# Side-chain substitutions in a minibinder against ribosomal protein bS6

The site on small ribosomal subunit protein bS6 from Verrucomicrobiota posed a problem of mixed chemistry. Its strands displayed hydrophobic side chains beside charged ones, and an adjoining loop offered aromatic rings and backbone polar groups. Covering such a surface displaces water from both kinds of group, which is generally favorable for the nonpolar ones and costly for polar ones left without a partner.

Target sequence: MKTRNYSATIVIDPSGSEGSSNEMIPKLTEAIAQSDGEVNKVVELGQHDFAYPIKKNFTKGTYLQFEITGSPDTPGKIKEKLRLEKKVDRILIECSN

Starting binder, 88 residues: GEKERFEANLVGLKMMIEMVMIKNGEDPKLAQFGGPKEGPPVLVRLSKTAIMDFLGVSAEMADRLVKEMEKRYNVRVQLFETDEEANQ

Structure prediction before any mutation:
């Protein structure tokens, strides 16, 4: 049986103590697991300046890439689950297979 | 209005391109979204399905946004219908 593989690129607000990768990666991994996704790998892509900062005090983000195995419903569930996370600025989910 | 919404969607597409470039190990500053168009255009592979999902727009709007992006900025978008096609 074939499952779907996804790549989720998530941009995190690095401000404050709650914005560190060490704190955010476990939270995001659990949220993905609750969305019927299994995180196979996490890649820290680093901090990057935004080309068009919208907020004065939010000019760069921390970029995380999650490789996920899940179902066709998993991307929607992830987005819904993460909508409530204040530190998550953006999420791009692509099917990688 | 519609004009303001279109411009907001162009900003969103810039953000998406930055994310795609970063995940592919490329420097997003090469797209020169804030500067003059100089040098060879940056090539980026995008899925129309991903654009529609990321921005919440129709397929027609995704096409329009890509064309305007290429018109205004030094990027060339290879646009595929689905994520699967873009990943081939």
């Amino acid at each position: 049986m074939k499952t779907r593989n996804y790549s989720a690129t998530i941009v995190i607000d690095p401000s404050g103590s709650e914005g560190s990768s060490n704190e955010m990666i476990p939270k995001l991994t659990e949220a993905i697991a609750q969305s019927d996704g299994e995180v196979n790998k996490v890649v820290e892509l680093g901090q990057h300046d935004f080309a068009y900062p919208i907020k004065k005090n939010f000019t760069k983000g921390t970029y995380l890439q999650f490789e996920i195995t899940g179902s066709p419903d998993t991307p929607g569930k992830i987005k819904e689950k993460l909508r409530l996370e204040k530190k998550v600025d953006r999420i791009l989910i692509e099917c990688s297979n | 209005g519609e004009k303001e919404r279109f411009e907001a969607n162009l900003v969103g597409l810039k953000m998406m391109i930055e994310m795609v470039m970063i995940k592919n190990g490329e420097d997003p500053k090469l797209a020169q979204f804030g500067g003059p168009k100089e040098g060879p255009p940056v090539l980026v592979r995008l899925s129309k399905t991903a654009i529609m999902d990321f921005l919440g727009v129709s397929a027609e709007m995704a096409d329009r946004l890509v064309k305007e992006m290429e018109k205004r900025y030094n990027v060339r978008v290879q646009l595929f219908e689905t994520d699967e096609e873009a990943n081939q």

All structures were computed, and each outcome reflected how a structure prediction model rated the variant's interface, with nothing measured experimentally. Each variant was made from, and compared with, the best design so far, called the parent sequence. Target residues are labelled as such, and all others belong to the binder.

## F to L at position 33 and D to N at position 83

Loop residue F33 lay against target A51 and Y52, while D83 in helix 4 contacted target E94 and hydrogen-bonded to the target C95 backbone. The modelled interface was essentially unchanged, and the parent sequence was retained. L33 had no stable partner and N83 only grazed the target, suggesting that the original contacts were dispensable here.

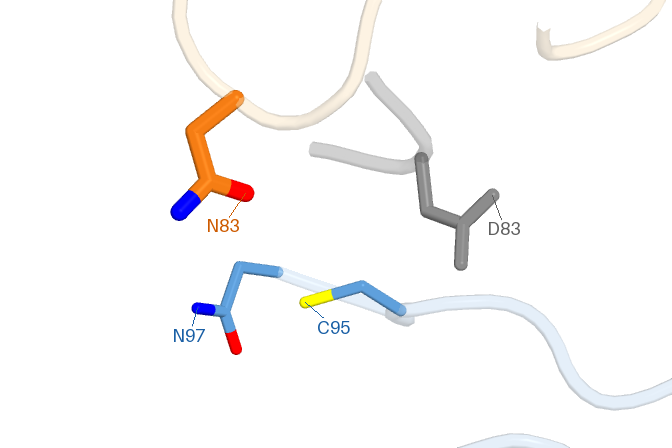
D to N at position 83 near target C95 and N97, with the old binder overlaid on the new pose (old side chain gray, new orange, target residues blue). Only one of the repeated predictions is pictured each time, with dashes for its possible hydrogen bonds; a bond that most other predictions lack is treated as absent in the text.

## M to S at position 19 and F to Y at position 54

M19 in helix 1 covered target T9, V11, Y63, R90, I91 and L92, and F54 in helix 2 shared the last two. The modelled interface deteriorated sharply. No reliable binding arrangement emerged, plausibly because serine left the hydrophobic patch uncovered, although the tyrosine hydroxyl may also have interfered.

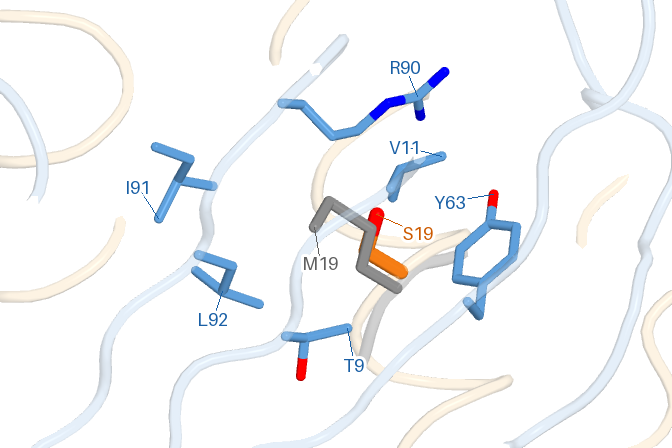
M to S at position 19, with target T9, V11, Y63, R90, I91 and L92.

## E to D at position 18 and M to Q at position 19

In helix 1, E18 hydrogen-bonded to the target A51 backbone, and M19 lay across the target's strands. A large deterioration of the modelled interface followed. The binder could not be placed with confidence. Glutamine may have been too polar for the methionine's site, or aspartate too short to reach the loop.

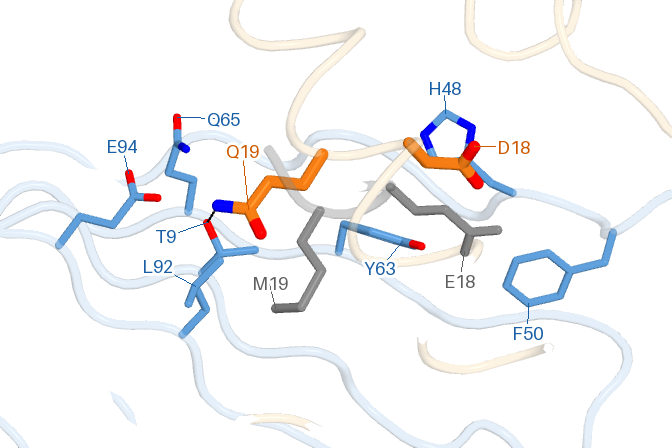
E to D at position 18 and M to Q at position 19, with target residues including F50, Y63 and L92.

## K to W at position 23 and F to M at position 33

K23 in helix 1 formed a salt bridge with target E94, and F33 rested on target A51 and Y52. The modelled interface deteriorated greatly, leaving the binder's position uncertain. Since an earlier variant had tolerated losing F33, replacing the charged lysine with a bulky ring seemed the likelier cause.

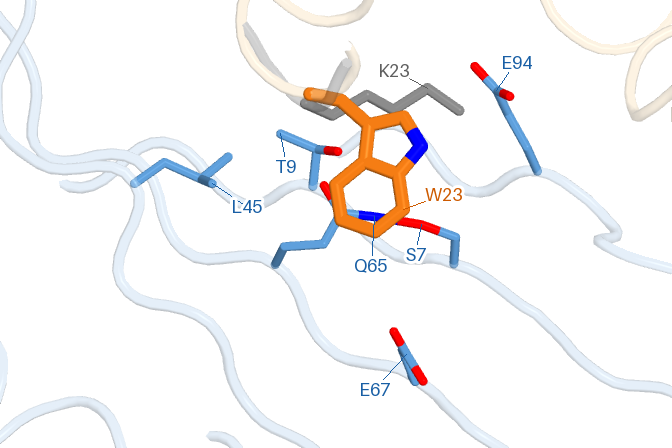
K to W at position 23, with target residues including T9, Q65 and E94.

## V to F at position 20 and D to Q at position 53

V20 in helix 1 brushed target L92, and D53 in helix 2 paired with target K79. In this variant the modelled interface deteriorated markedly. F20 lay against target L92 and E94, while Q53 lost the salt bridge. Crowding by the ring or the missing charge pair could have been responsible.

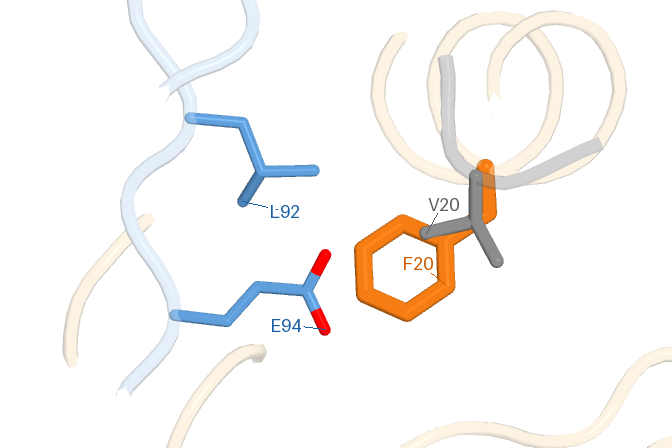
V to F at position 20, with target L92 and E94.

## M to D at position 15 and E to Q at position 18

M15 in helix 1 contacted target I54 and R90, and E18 bonded to the target A51 backbone. The modelled interface improved, and this variant became the parent sequence. D15 formed a salt bridge with target R90, while Q18 met target F50 and hydrogen-bonded to the backbone of target D49 and A51. An amide can both donate and accept hydrogen bonds, which probably suited this loop, though neither substitution was tested alone. Elsewhere, F33 released target Y52, and D53 lost its salt bridge.

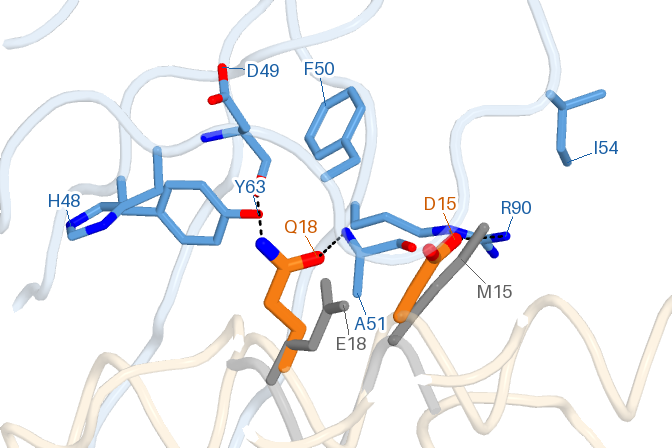
M to D at position 15 and E to Q at position 18, with target residues including D49, F50, A51 and R90.

## K to M at position 23 and F to L at position 54

K23 paired with target E94, and F54 covered target R90, I91 and L92. With both replaced, the modelled interface deteriorated severely. No dependable arrangement was predicted, perhaps because the variant gave up a charge pair and a broad aromatic surface together.

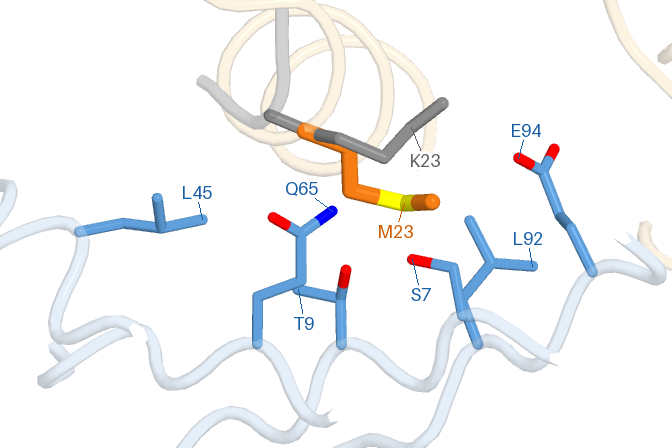
K to M at position 23, with target residues including Q65, L92 and E94.

## V to Y at position 11 and A to F at position 31

The binder's V11, in helix 1, touched target I54, whereas loop residue A31 had no consistent partner. The modelled interface stayed about level, and neither substitution was kept. Y11 and F31 only skimmed target Y52 and A51, respectively, so the rings probably buried little surface.

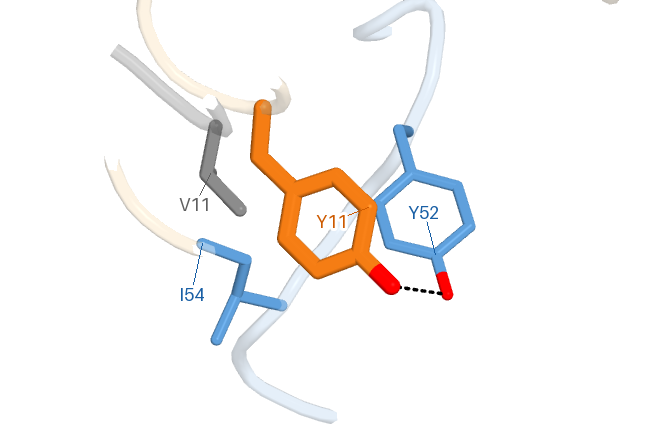
V to Y at position 11, with target Y52 and I54.

## Q to S at position 18 and E to L at position 84

Q18 bonded to the backbone of target D49 and A51, and E84 in helix 4 touched target N97. The modelled interface deteriorated. L84 preserved its contact, but S18 scarcely reached target A51, suggesting that serine was too short to maintain the hydrogen bonds.

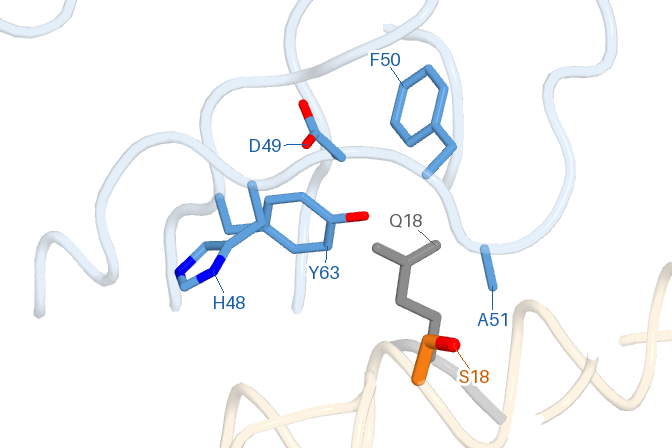
Q to S at position 18, with target H48, D49, F50, A51 and Y63.

## Q to E at position 18 and K to Y at position 23

Q18 engaged target D49, F50 and A51, while K23 paired with target E94. Here the modelled interface deteriorated. E18 gained a salt bridge to target R90 but lost the bond to target D49, and Y23 touched target T9 and hydrogen-bonded to target E94. These contacts apparently did not make up for the amide donor and the lysine's charge.

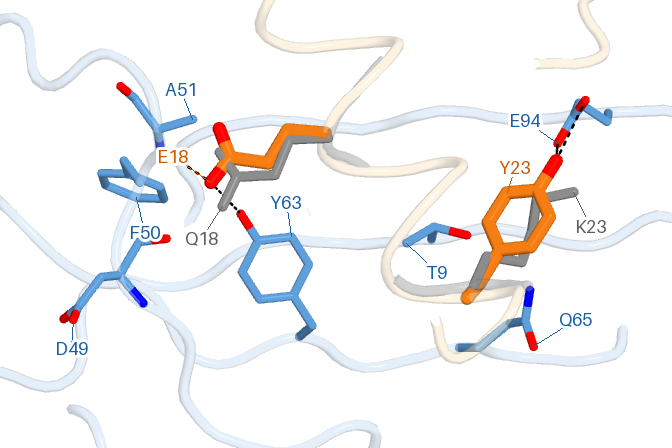
Q to E at position 18 and K to Y at position 23, with target residues including T9, D49, A51 and E94.

## D to S at position 53 and D to N at position 83

D53 now only grazed target K79, and D83 bonded to the target C95 backbone beside the like-charged target E94. The result was a deterioration of the modelled interface. S53 hydrogen-bonded to target K79, while N83 lost contact. N83 had been tolerated earlier, so S53 or the altered background may have mattered.

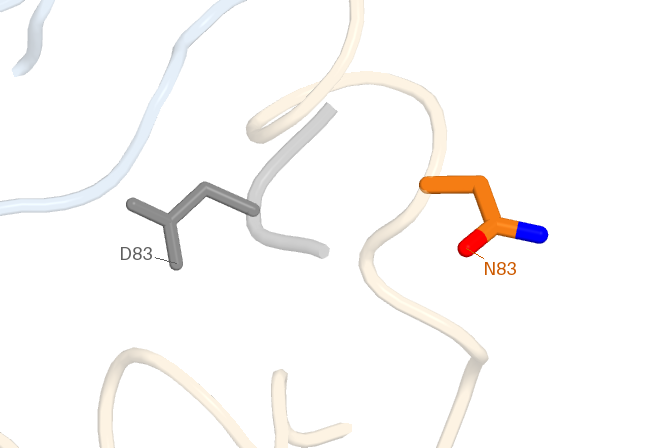
D to N at position 83, with the old binder overlaid on the new pose and no target residue near enough to draw.

## D to Y at position 53 and F to W at position 54

D53 lay at the edge of target K79, and F54 rested on target R90, I91 and L92. The modelled interface deteriorated substantially. Both larger residues kept the same partners, so the contacts did not explain the result.

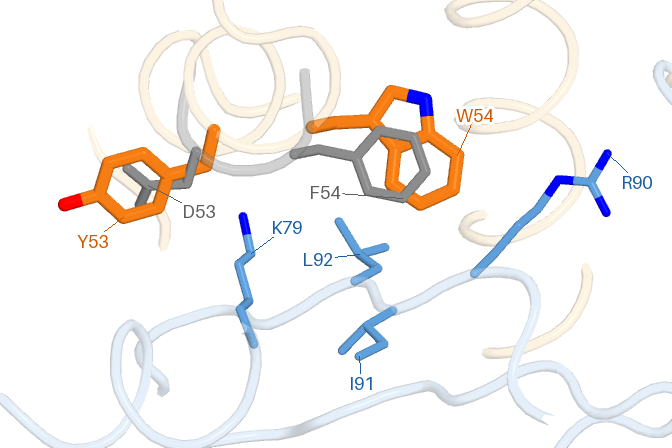
D to Y at position 53 and F to W at position 54, with target K79, R90, I91 and L92.

## K to Y at position 29 and D to E at position 53

Loop residue K29 made marginal contact with target D49, as D53 did with target K79. This pair caused the modelled interface to deteriorate. The longer E53 restored the salt bridge to target K79, but Y29 found no lasting partner. Losing a positive charge near target D49 may have outweighed the gain.

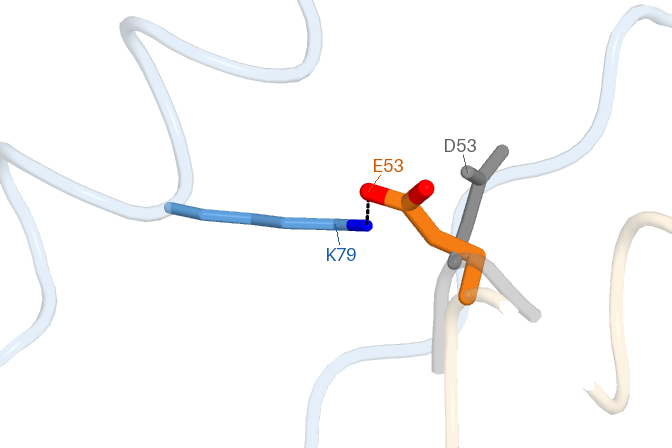
D to E at position 53, with target K79.

## K to L at position 14 and A to F at position 50

K14 in helix 1 leaned on target Y52, and A50 in helix 2 just reached target L92 and E94. The modelled interface deteriorated steeply. L14 kept its partner and F50 covered target L92, I93 and E94, but D83 lost its hold on target E94 and C95. The added ring may have displaced helix 4.

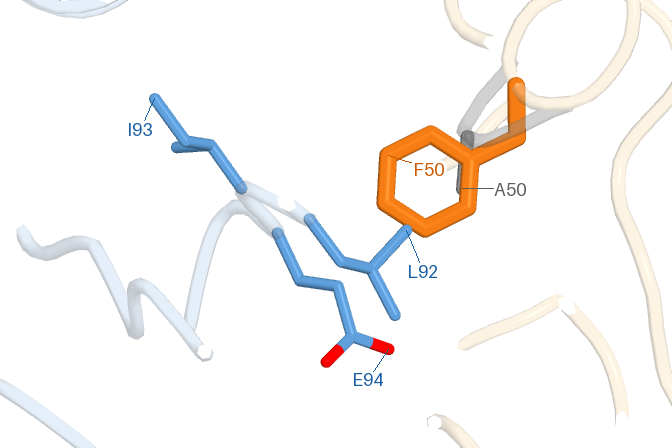
A to F at position 50, with target L92, I93 and E94.

## K to Y at position 29 and A to P at position 31

In the binder's loop, K29 brushed target D49 and A31 made no persistent contact. The modelled interface deteriorated, even though Y29 now lay against target D49 and bonded to its backbone. P31 remained unengaged. Proline may have constrained the loop, or the lysine's charge may again have been missed.

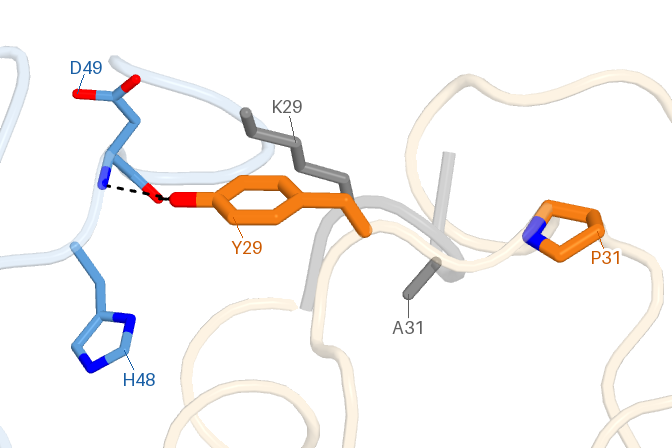
K to Y at position 29 and A to P at position 31, with target H48 and D49.

## D to A at position 15 and P to K at position 36

D15 formed a salt bridge with target R90, while loop residue P36 had no regular partner. The modelled interface improved greatly, and both substitutions entered the parent sequence. A15 fitted against target Y52 and R90, and Q18 gained contacts with target Y52 and Y63. A small, uncharged residue may have let helix 1 settle closer. K36 made no stable contact, though an indirect contribution remained possible.

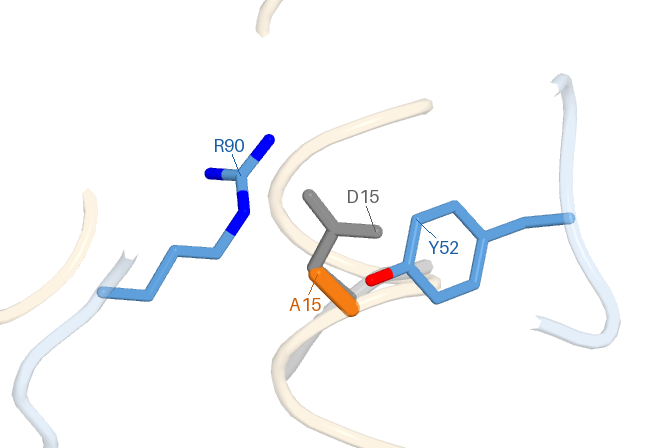
D to A at position 15, with target Y52 and R90.

## A to D at position 15 and I to V at position 22

In helix 1, A15 touched target Y52 and R90, and I22 met target L45, H48 and Y63. The modelled interface deteriorated. D15 regained its salt bridge and hydrogen-bonded to target Y52, but V22 no longer reached target L45, and Q18 lost its bond to target D49 and its packing against target Y52 and Y63. Either substitution could have loosened the fit.

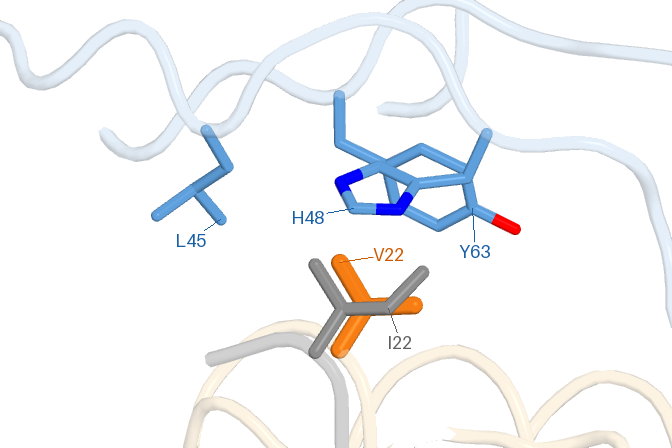
I to V at position 22, with target L45, H48 and Y63.

## V to I at position 11 and M to F at position 16

The binder's V11 skirted target Y52, P53 and R90, while M16, also in helix 1, contacted target L92. A pronounced deterioration of the modelled interface resulted. I11 met target Y52 and F16 stayed on target L92, but A15 lost its contacts and Q18 left target F50. The extra bulk may have propped the helix away.

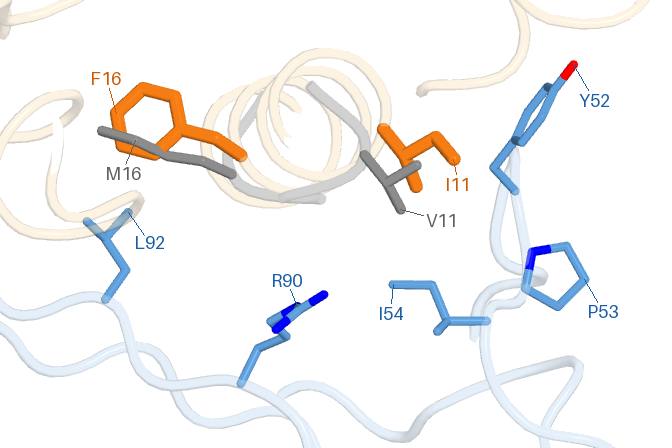
V to I at position 11 and M to F at position 16, with target Y52, P53, I54, R90 and L92.

## M to A at position 15, E to Q at position 18 and P to K at position 36

The best design carried these three net substitutions. Its modelled interface was confidently predicted and greatly improved over the start.

Final sequence: GEKERFEANLVGLKAMIQMVMIKNGEDPKLAQFGGKKEGPPVLVRLSKTAIMDFLGVSAEMADRLVKEMEKRYNVRVQLFETDEEANQ

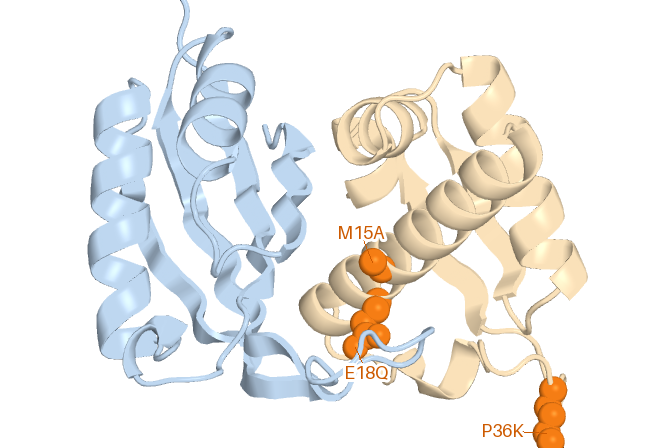
The final complex, with the target pale blue, the binder pale orange and the side chains that differ from the start as orange spheres.

The predictions favored a hydrophobic center of M16, M19, I22 and F54 over the target's strands, around target Y63 and L92. Beside it, they favored a small nonpolar residue at position 15, an amide at position 18 long enough to reach the backbone of target D49 and A51, and a positive charge at position 23 facing target E94. Because substitutions came in pairs, these individual preferences remained inferences.

The predictions disfavored variants with polar residues at position 19, replacements of K23 or F54, or aromatic bulk at positions 16, 20 and 50. Overall, they rewarded preserving the close fit of helix 1 more consistently than adding salt bridges or larger side chains.